# Designing a minibinder against a bacterial tRNA methyltransferase

The target is bacterial tRNA (guanosine(18)-2'-O)-methyltransferase.

Target sequence: MEFENRLLNFLLEYVSDERRARFLQLVANRTQHITIVLENIFQPHNASAVLRSCDCFGIQDVHIIENYNTYRVNPNIALGASKWLTMYRYNETENNTVSCLKSLKEKGYTLVATSPHHCDFPLSALPLEQKVAVMLGTELQGLSEEAFAMADCTLGIPMFGFTESFNISVSAALIMYELTKRLHASSYPWRLGEKEREEVLLAWVRASIKKPEMLEKAFYERVKEE

Starting binder: SEADKLFRKYLSRAEEAVDEDDLALRDFSKAFLAEASQPVEDKEIKRVYIIILKAVIEYLPDKNEDVKEKAREAIERLKQ

The two are predicted to dock like this:
Amino acid sequence: MEFENRLLNFLLEYVSDERRARFLQLVANRTQHITIVLENIFQPHNASAVLRSCDCFGIQDVHIIENYNTYRVNPNIALGASKWLTMYRYNETENNTVSCLKSLKEKGYTLVATSPHHCDFPLSALPLEQKVAVMLGTELQGLSEEAFAMADCTLGIPMFGFTESFNISVSAALIMYELTKRLHASSYPWRLGEKEREEVLLAWVRASIKKPEMLEKAFYERVKEE
Amino acid sequence: SEADKLFRKYLSRAEEAVDEDDLALRDFSKAFLAEASQPVEDKEIKRVYIIILKAVIEYLPDKNEDVKEKAREAIERLKQ
């Protein structure tokens, strides 16, 4: 038994040795110390690009706030990269921004609003001692008033041209690159805890099996008489 | 145990068939029904066979009602 989670040990028998080794290599570099919050991102390709960057940089958790029906009109925004991410959707209340951000504060996250102007921190100086939730808004309207009101600080990328904003997916990638680079060079404990590591591995193993529910039901039926 | 070996053997074959296509699952199901029709005294082996037969019933397309009905009959016999 390699893991404490018995279902994980069982399902690992149904993935190749190569896939298992790859999962173990990649999970060692995943982090929840930095998480991304997407507020009302309506364009599928922008959302897709941000999710790809999360996966590439090892940011495991993504929080998606849906205050309007736009995402529900486009239910097939499920992306290849999202397969490996832990995604939280907030779409069941009157104010999904507040619901999401309250949950993150309760988990101990510093709430960081991205802003084009008058930022508390440049990207190079954002404190990383505490885990951070970086909020990204729409290109045209930015973050909501509620998001800014709940933010603990603001973060920006210095710009030196007539153009004073990037495409949201470019901003996201620049932010993730700098923060993960700084985090990996630090002494902060950014890697997943043992419980979170096994939860992520279980999700990945499930995602790599065509019909994992069949195996899971069989496992549960076999062990329930113990 | 023998029951654990049979569980892994037949669940792996079922998973391979589900992963491949509906025809492969039908072929597996018919072959497994032939195996599950043999006399079995061991209660744990009976339980394993029932688990596999339940998976067959759930995952075979509805057009295979002939096989599903035989699987239900096999479950009832194994419970005796």
């Amino acid at each position: 038994m390699e893991f404490e989670n018995r279902l994980l040990n069982f399902l690992l028998e149904y993935v190749s040795d190569e896939r298992r080794a790859r999962f173990l290599q990649l999970v060692a570099n995943r982090t929840q110390h930095i998480t991304i919050v997407l507020e009302n991102i309506f364009q599928p390709h922008n959302a897709s690009a941000v999710l790809r960057s999360c996966d590439c940089f090892g940011i495991q958790d993504v929080h998606i706030i849906e205050n309007y029906n736009t995402y529900r009109v486009n239910p097939n925004i499920a992306l290849g990269a999202s397969k490996w991410l832990t995604m939280y959707r907030y779409n069941e209340t009157e104010n999904n921004t507040v619901s999401c951000l309250k949950s993150l504060k309760e988990k101990g996250y510093t709430l960081v609003a991205t802003s084009p102007h008058h930022c508390d921190f440049p990207l190079s100086a954002l404190p990383l001692e505490q885990k951070v939730a970086v909020m990204l808004g729409t290109e045209l309207q930015g973050l909501s008033e509620e998001a800014f009101a709940m933010a603990d600080c603001t973060l920006g990328i210095p710009m030196f041209g007539f153009t004073e904003s990037f495409n949201i997916s470019v901003s996201a990638a620049l932010i993730m690159y700098e923060l993960t680079k700084r985090l990996h060079a630090s002494s902060y404990p950014w890697r997943l805890g043992e419980k979170e590591r096994e939860e992520v591995l279980l999700a990945w193993v499930r995602a790599s099996i065509k019909k994992p529910e069949m195996l899971e039901k069989a496992f549960y039926e076999r062990v329930k008489e113990e | 145990s023998e029951a654990d070996k049979l569980f892994r053997k037949y669940l792996s074959r079922a998973e391979e068939a589900v992963d491949e296509d509906d025809l492969a699952l039908r072929d597996f199901s018919k072959a497994f029904l032939a195996e599950a029709s043999q006399p079995v005294e061991d209660k744990e082996i009976k339980r394993v066979y029932i688990i596999i037969l339940k998976a067959v019933i759930e995952y075979l397309p509805d057009k295979n009602e002939d096989v599903k009905e035989k699987a239900r009959e096999a479950i009832e016999r194994l419970k005796q």

All structures and binding outcomes here are computed predictions rather than measurements.

## Binder helices 1 and 3

Would mutating binder arginine 8 to asparagine and alanine 55 to methionine hurt the grip on the target? Yes, predicted binding is far weaker, so the starting design remains the template, the best so far, on which each round builds. Asn8 loses the salt bridge to target Glu13, while Met55 still rests against target Met214. The lost bridge is a plausible cause, but neither mutation is tested alone.

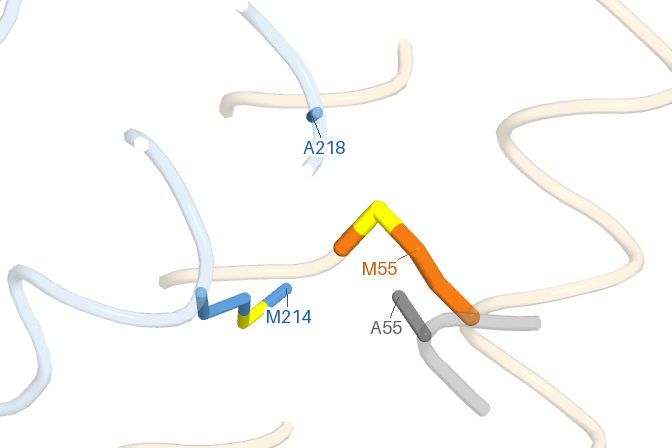
Alanine 55 to methionine beside target Met214 and Ala218, with the old side chain gray, the new one orange and target residues blue. In every panel, a dashed line is a polar contact in that particular model; the text counts only contacts that most of the models share.

Does changing binder valine 48 to isoleucine make it bind less well than the template? Yes, far less well in the prediction. Val48, on helix 3, lies against target Arg222. The variant cannot be placed reliably, so no contacts explain the drop.

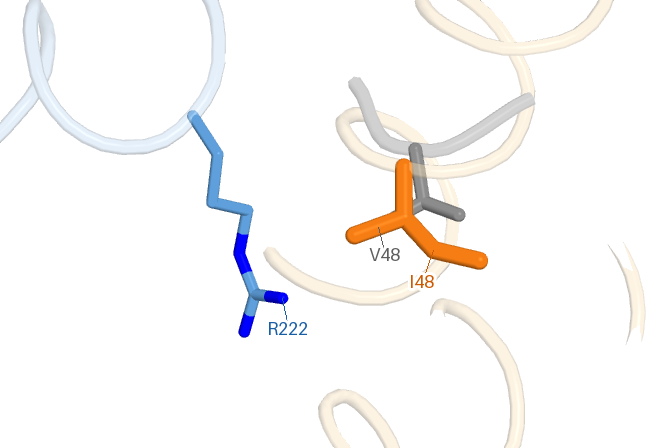
Valine 48 to isoleucine beside target Arg222.

What does mutating binder glutamate 15 to histidine do to affinity? It raises predicted affinity, and this becomes the template. Glu15, on helix 1, lies against target Tyr14, Met214 and Leu215. His15 keeps the latter two and hydrogen-bonds to the backbone of target Lys210, while binder Asp19 loses its own bond there and Ala55 eases off target Met214. Histidine may fit because, unlike charged glutamate, it can donate a hydrogen bond.

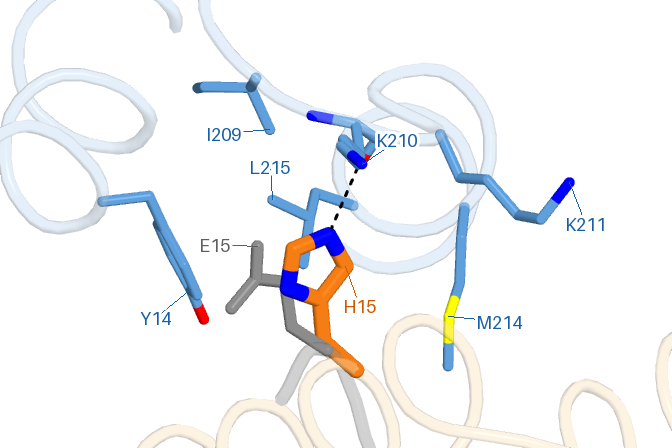
Glutamate 15 to histidine among target Tyr14, Lys210, Met214 and Leu215.

## The salt bridges to target Glu13 and Arg222

Is complex formation favored or disfavored by changing binder arginine 8 to lysine? Neither, in the prediction, so Arg8 stays. Lysine preserves the salt bridge to target Glu13, suggesting that either long, positive side chain serves.

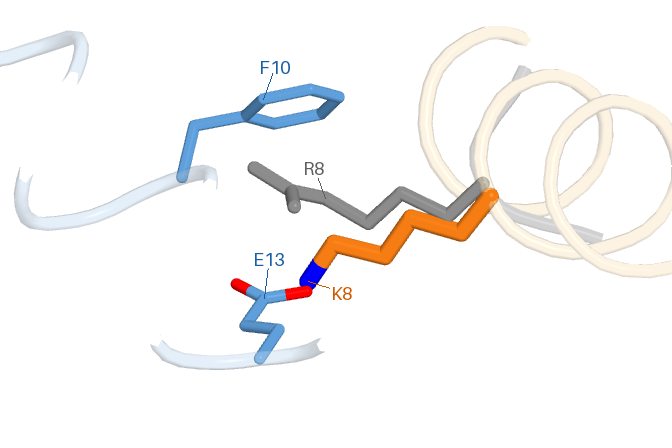
Arginine 8 to lysine near target Phe10 and Glu13.

Is mutating binder glutamate 44 to glutamine tolerated without loss of affinity? Yes, predicted affinity is about unchanged, and the template stands. A hydrogen bond to target Arg222 replaces the salt bridge, so this charge appears dispensable.

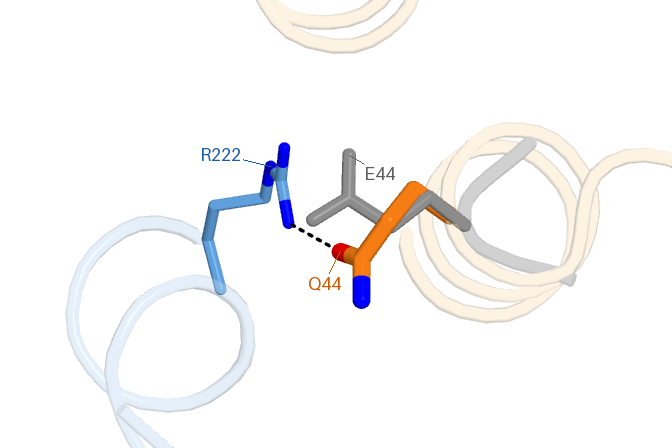
Glutamate 44 to glutamine beside target Arg222.

## Helix 1 and its neighbors

With a budget only for better binders, would you order binder alanine 3 to tyrosine plus phenylalanine 7 to tyrosine? No, predicted binding falls sharply. Ala3 only grazes target Arg222, whereas Phe7 nestles against target Phe10, Ala218 and Arg222. An added hydroxyl might suit that site poorly, but the variant has no dependable placement, and either mutation could be responsible.

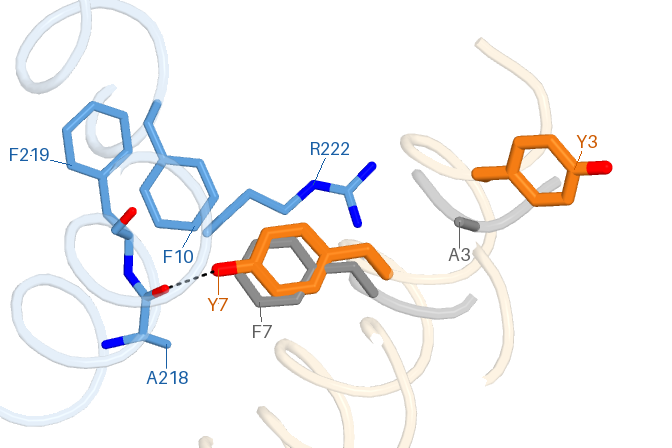
Phenylalanine 7 and alanine 3, each to tyrosine, near target Phe10, Ala218 and Arg222.

Would mutating binder aspartate 4 to glutamate and histidine 15 to glutamate hurt the grip? Yes, predicted binding weakens greatly. In the template, Asp4 pairs with target Arg222 and His15 bonds to the backbone of target Lys210; the variant's contacts are too uncertain to read. Removing His15 probably contributes, although the starting design forms a modelled interface with Glu15.

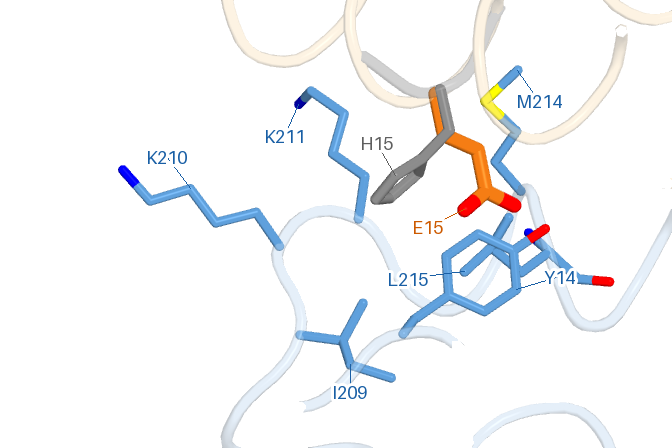
Histidine 15 to glutamate, laid onto the earlier design's pose, near target Lys210, Met214 and Leu215.

Does the binder with aspartate 19 to asparagine and arginine 47 to serine bind less well than the template? No, it is predicted to bind better, and both mutations join the template. Asn19 leans on target Lys210 as Asp19 does, while Ser47 gives up most of arginine's contact with target Glu225. These contacts neither explain the gain nor show which mutation earns it.

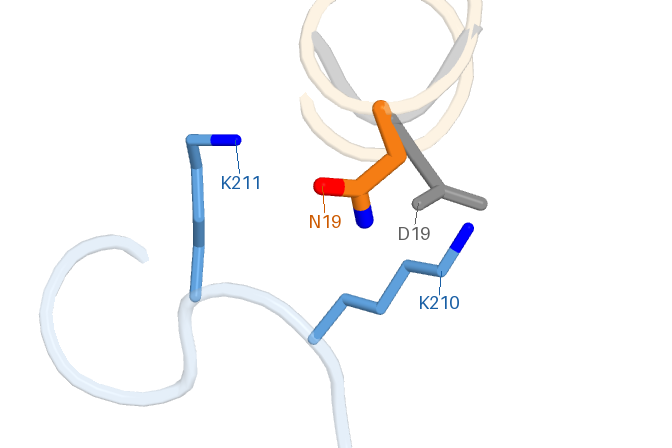
Aspartate 19 to asparagine beside target Lys210 and Lys211.

## The patch around target Phe10, Met214 and Ala218

What happens to affinity on mutating binder leucine 11 to phenylalanine and asparagine 19 to leucine? Predicted affinity falls, so the template stays. Phe11 keeps target Leu215 and Ala218 but trades Phe10 for Met214, and Leu19 touches target Lys211 as well as Lys210. The ring may fit less neatly, or leucine may suit the charged surroundings poorly.

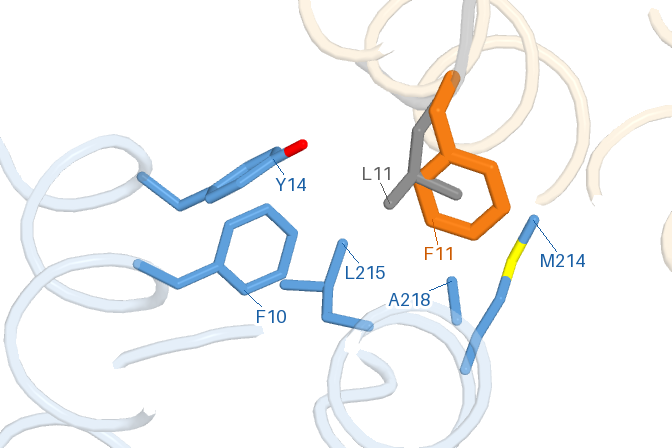
Leucine 11 to phenylalanine among target Phe10, Met214, Leu215 and Ala218.

Is complex formation favored by changing binder alanine 14 to tryptophan and alanine 55 to leucine? No, it is predicted to be disfavored. Both alanines just brush target Met214; Trp14 presses against it, while Leu55 skims target Ala218. Binder His15 loses target Met214, and binder Val18 and Tyr59 lose target Lys211, suggesting that added bulk displaces useful neighbors.

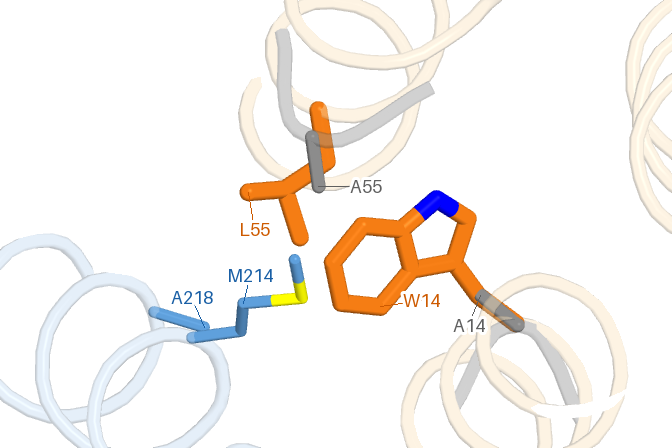
Alanine 14 to tryptophan and alanine 55 to leucine near target Met214 and Ala218.

Can the binder tolerate phenylalanine 7 to aspartate without losing affinity? No, predicted affinity drops. Asp7 gains a salt bridge to target Arg222, but the ring's packing on target Phe10, Ala218 and Arg222 disappears, and binder Glu44 loses its hold on that arginine. A charge pair seems a poor substitute for broad nonpolar contact.

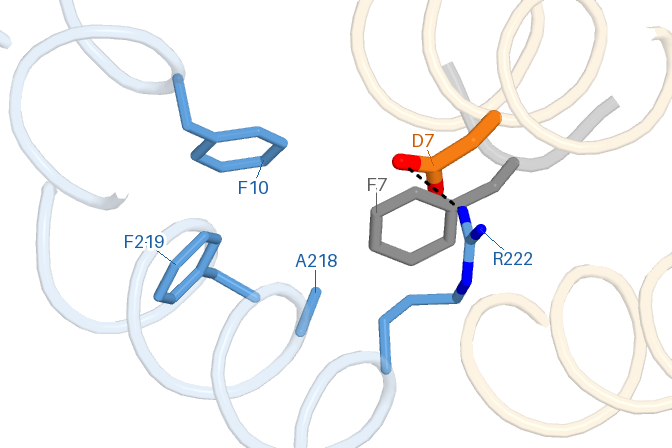
Phenylalanine 7 to aspartate near target Phe10, Ala218 and Arg222.

## Around target Arg222 and Glu225

If you can afford only improvements, does binder aspartate 4 to asparagine qualify? It doesn't; predicted binding is flat, and Asp4 stays. The salt bridge to target Arg222 becomes a hydrogen bond, and binder Ser47 gains a hydrogen bond to target Glu225. A neutral polar partner appears sufficient here.

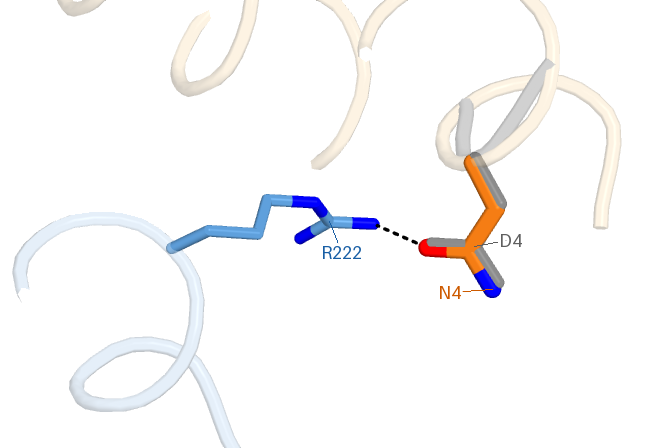
Aspartate 4 to asparagine beside target Arg222.

Would mutating binder proline 39 to lysine and valine 48 to isoleucine loosen the grip? No, binding is expected to hold steady, and the template stands. Loop position 39 makes no lasting target contact either way, and Ile48 rests on target Arg222 as valine does. Isoleucine's earlier setback thus seems to depend on the surrounding sequence, though the contacts do not reveal how.

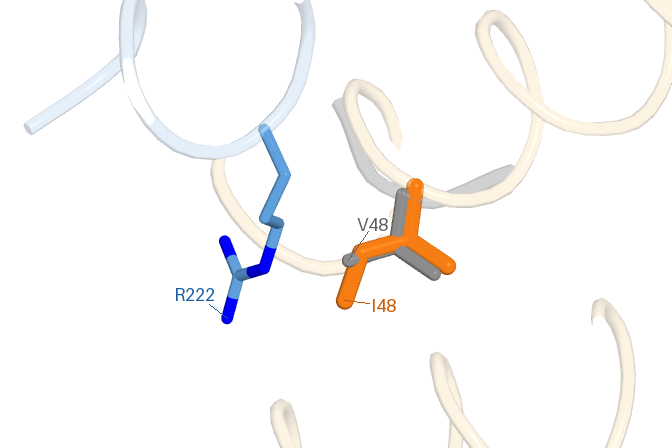
Valine 48 to isoleucine next to target Arg222.

Does the binder with serine 1 to proline bind less well than the template? No, about as well in the prediction, and Ser1 stays. Serine only brushes target Arg222, so proline's lack of a steady contact probably sacrifices little.

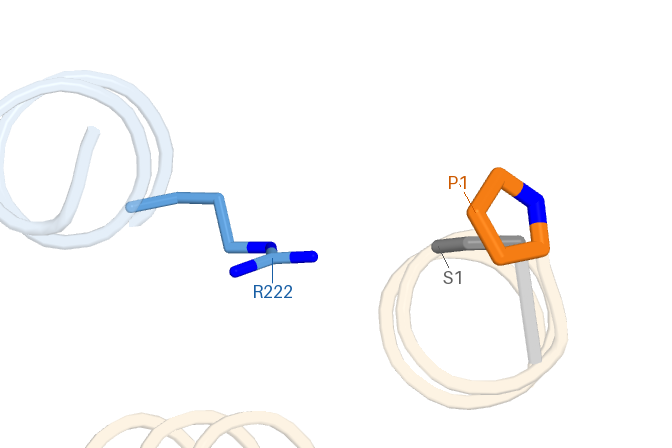
Serine 1 to proline near target Arg222.

What does mutating binder aspartate 4 to glutamine and glutamate 44 to glutamine do to affinity? It leaves predicted affinity about the same, and neither is kept. Both salt bridges to target Arg222 become hydrogen bonds, and binder Ser47 settles against target Glu225. Even together, these charges seem optional.

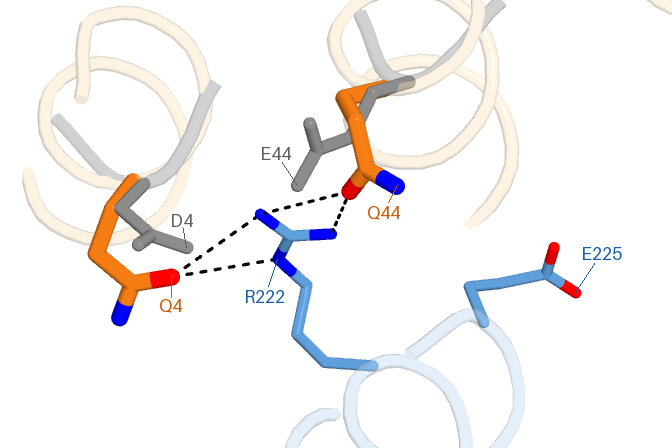
Glutamate 44 and aspartate 4, each to glutamine, near target Arg222 and Glu225.

Is complex formation favored or disfavored by changing binder aspartate 4 to glutamate and glutamate 44 to phenylalanine? Neither, as modelled, so the template holds. Glu4 keeps the salt bridge to target Arg222, Phe44 loses steady contact with the target, and binder Ser47 meets target Glu225. Position 44 appears to contribute little, unless the other changes compensate.

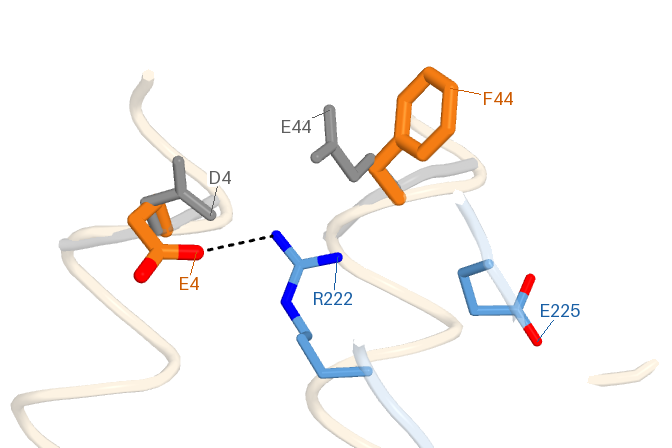
Aspartate 4 to glutamate and glutamate 44 to phenylalanine near target Arg222 and Glu225.

Does binder serine 1 to alanine earn a place in a budget reserved for tighter binding? It doesn't; computed binding is flat. The faint touch on target Arg222 fades, as with proline, at no apparent cost.

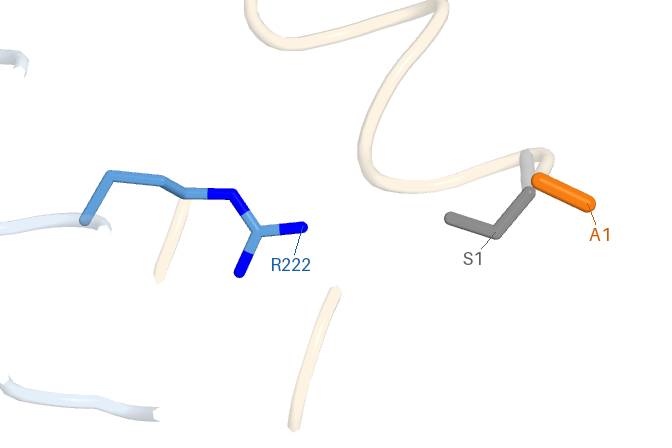
Serine 1 to alanine near target Arg222.

## The whole interface

The best design carries glutamate 15 to histidine, aspartate 19 to asparagine and arginine 47 to serine. It is predicted to bind far better than the start, with a confidently modelled interface.

Its sequence: SEADKLFRKYLSRAHEAVNEDDLALRDFSKAFLAEASQPVEDKEIKSVYIIILKAVIEYLPDKNEDVKEKAREAIERLKQ

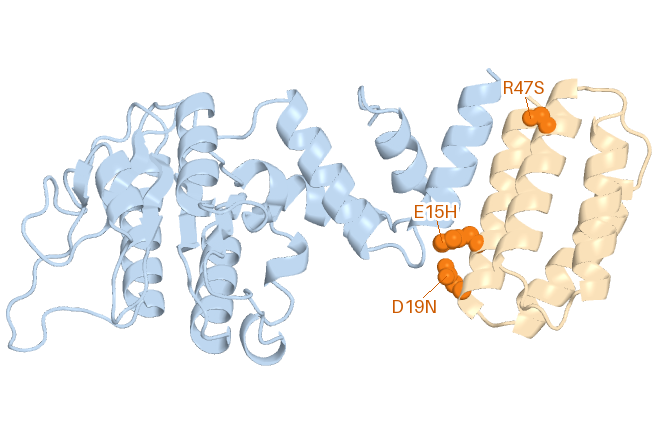
The final complex, with the target pale blue, the binder pale orange and side chains that differ from the start as orange spheres.

What does this target want from a binder? The predictions favor a nonpolar center, with binder Phe7 and Leu11 covering target Phe10, Leu215 and Ala218. They also favor histidine at binder position 15, bonded to the backbone of target Lys210, and Asn19 with Ser47 as a pair. Arginine or lysine at binder position 8 suits target Glu13.

Binder Val18 and Tyr59 cover target Lys211 and Met214, binder Ile51 meets target Ala218, Glu221 and Arg222, and binder Glu58 pairs with target Lys217, although no round varies these positions. Binder positions 4 and 44 accept acids or amides beside target Arg222, and position 1 seems to matter little.

The predictions discourage aspartate at binder position 7 and make isoleucine at 48 a context-dependent risk. On the weaker evidence of paired mutations, they also caution against asparagine at 8 and the larger or greasier side chains tried at 3, 7, 11, 14, 19 and 55.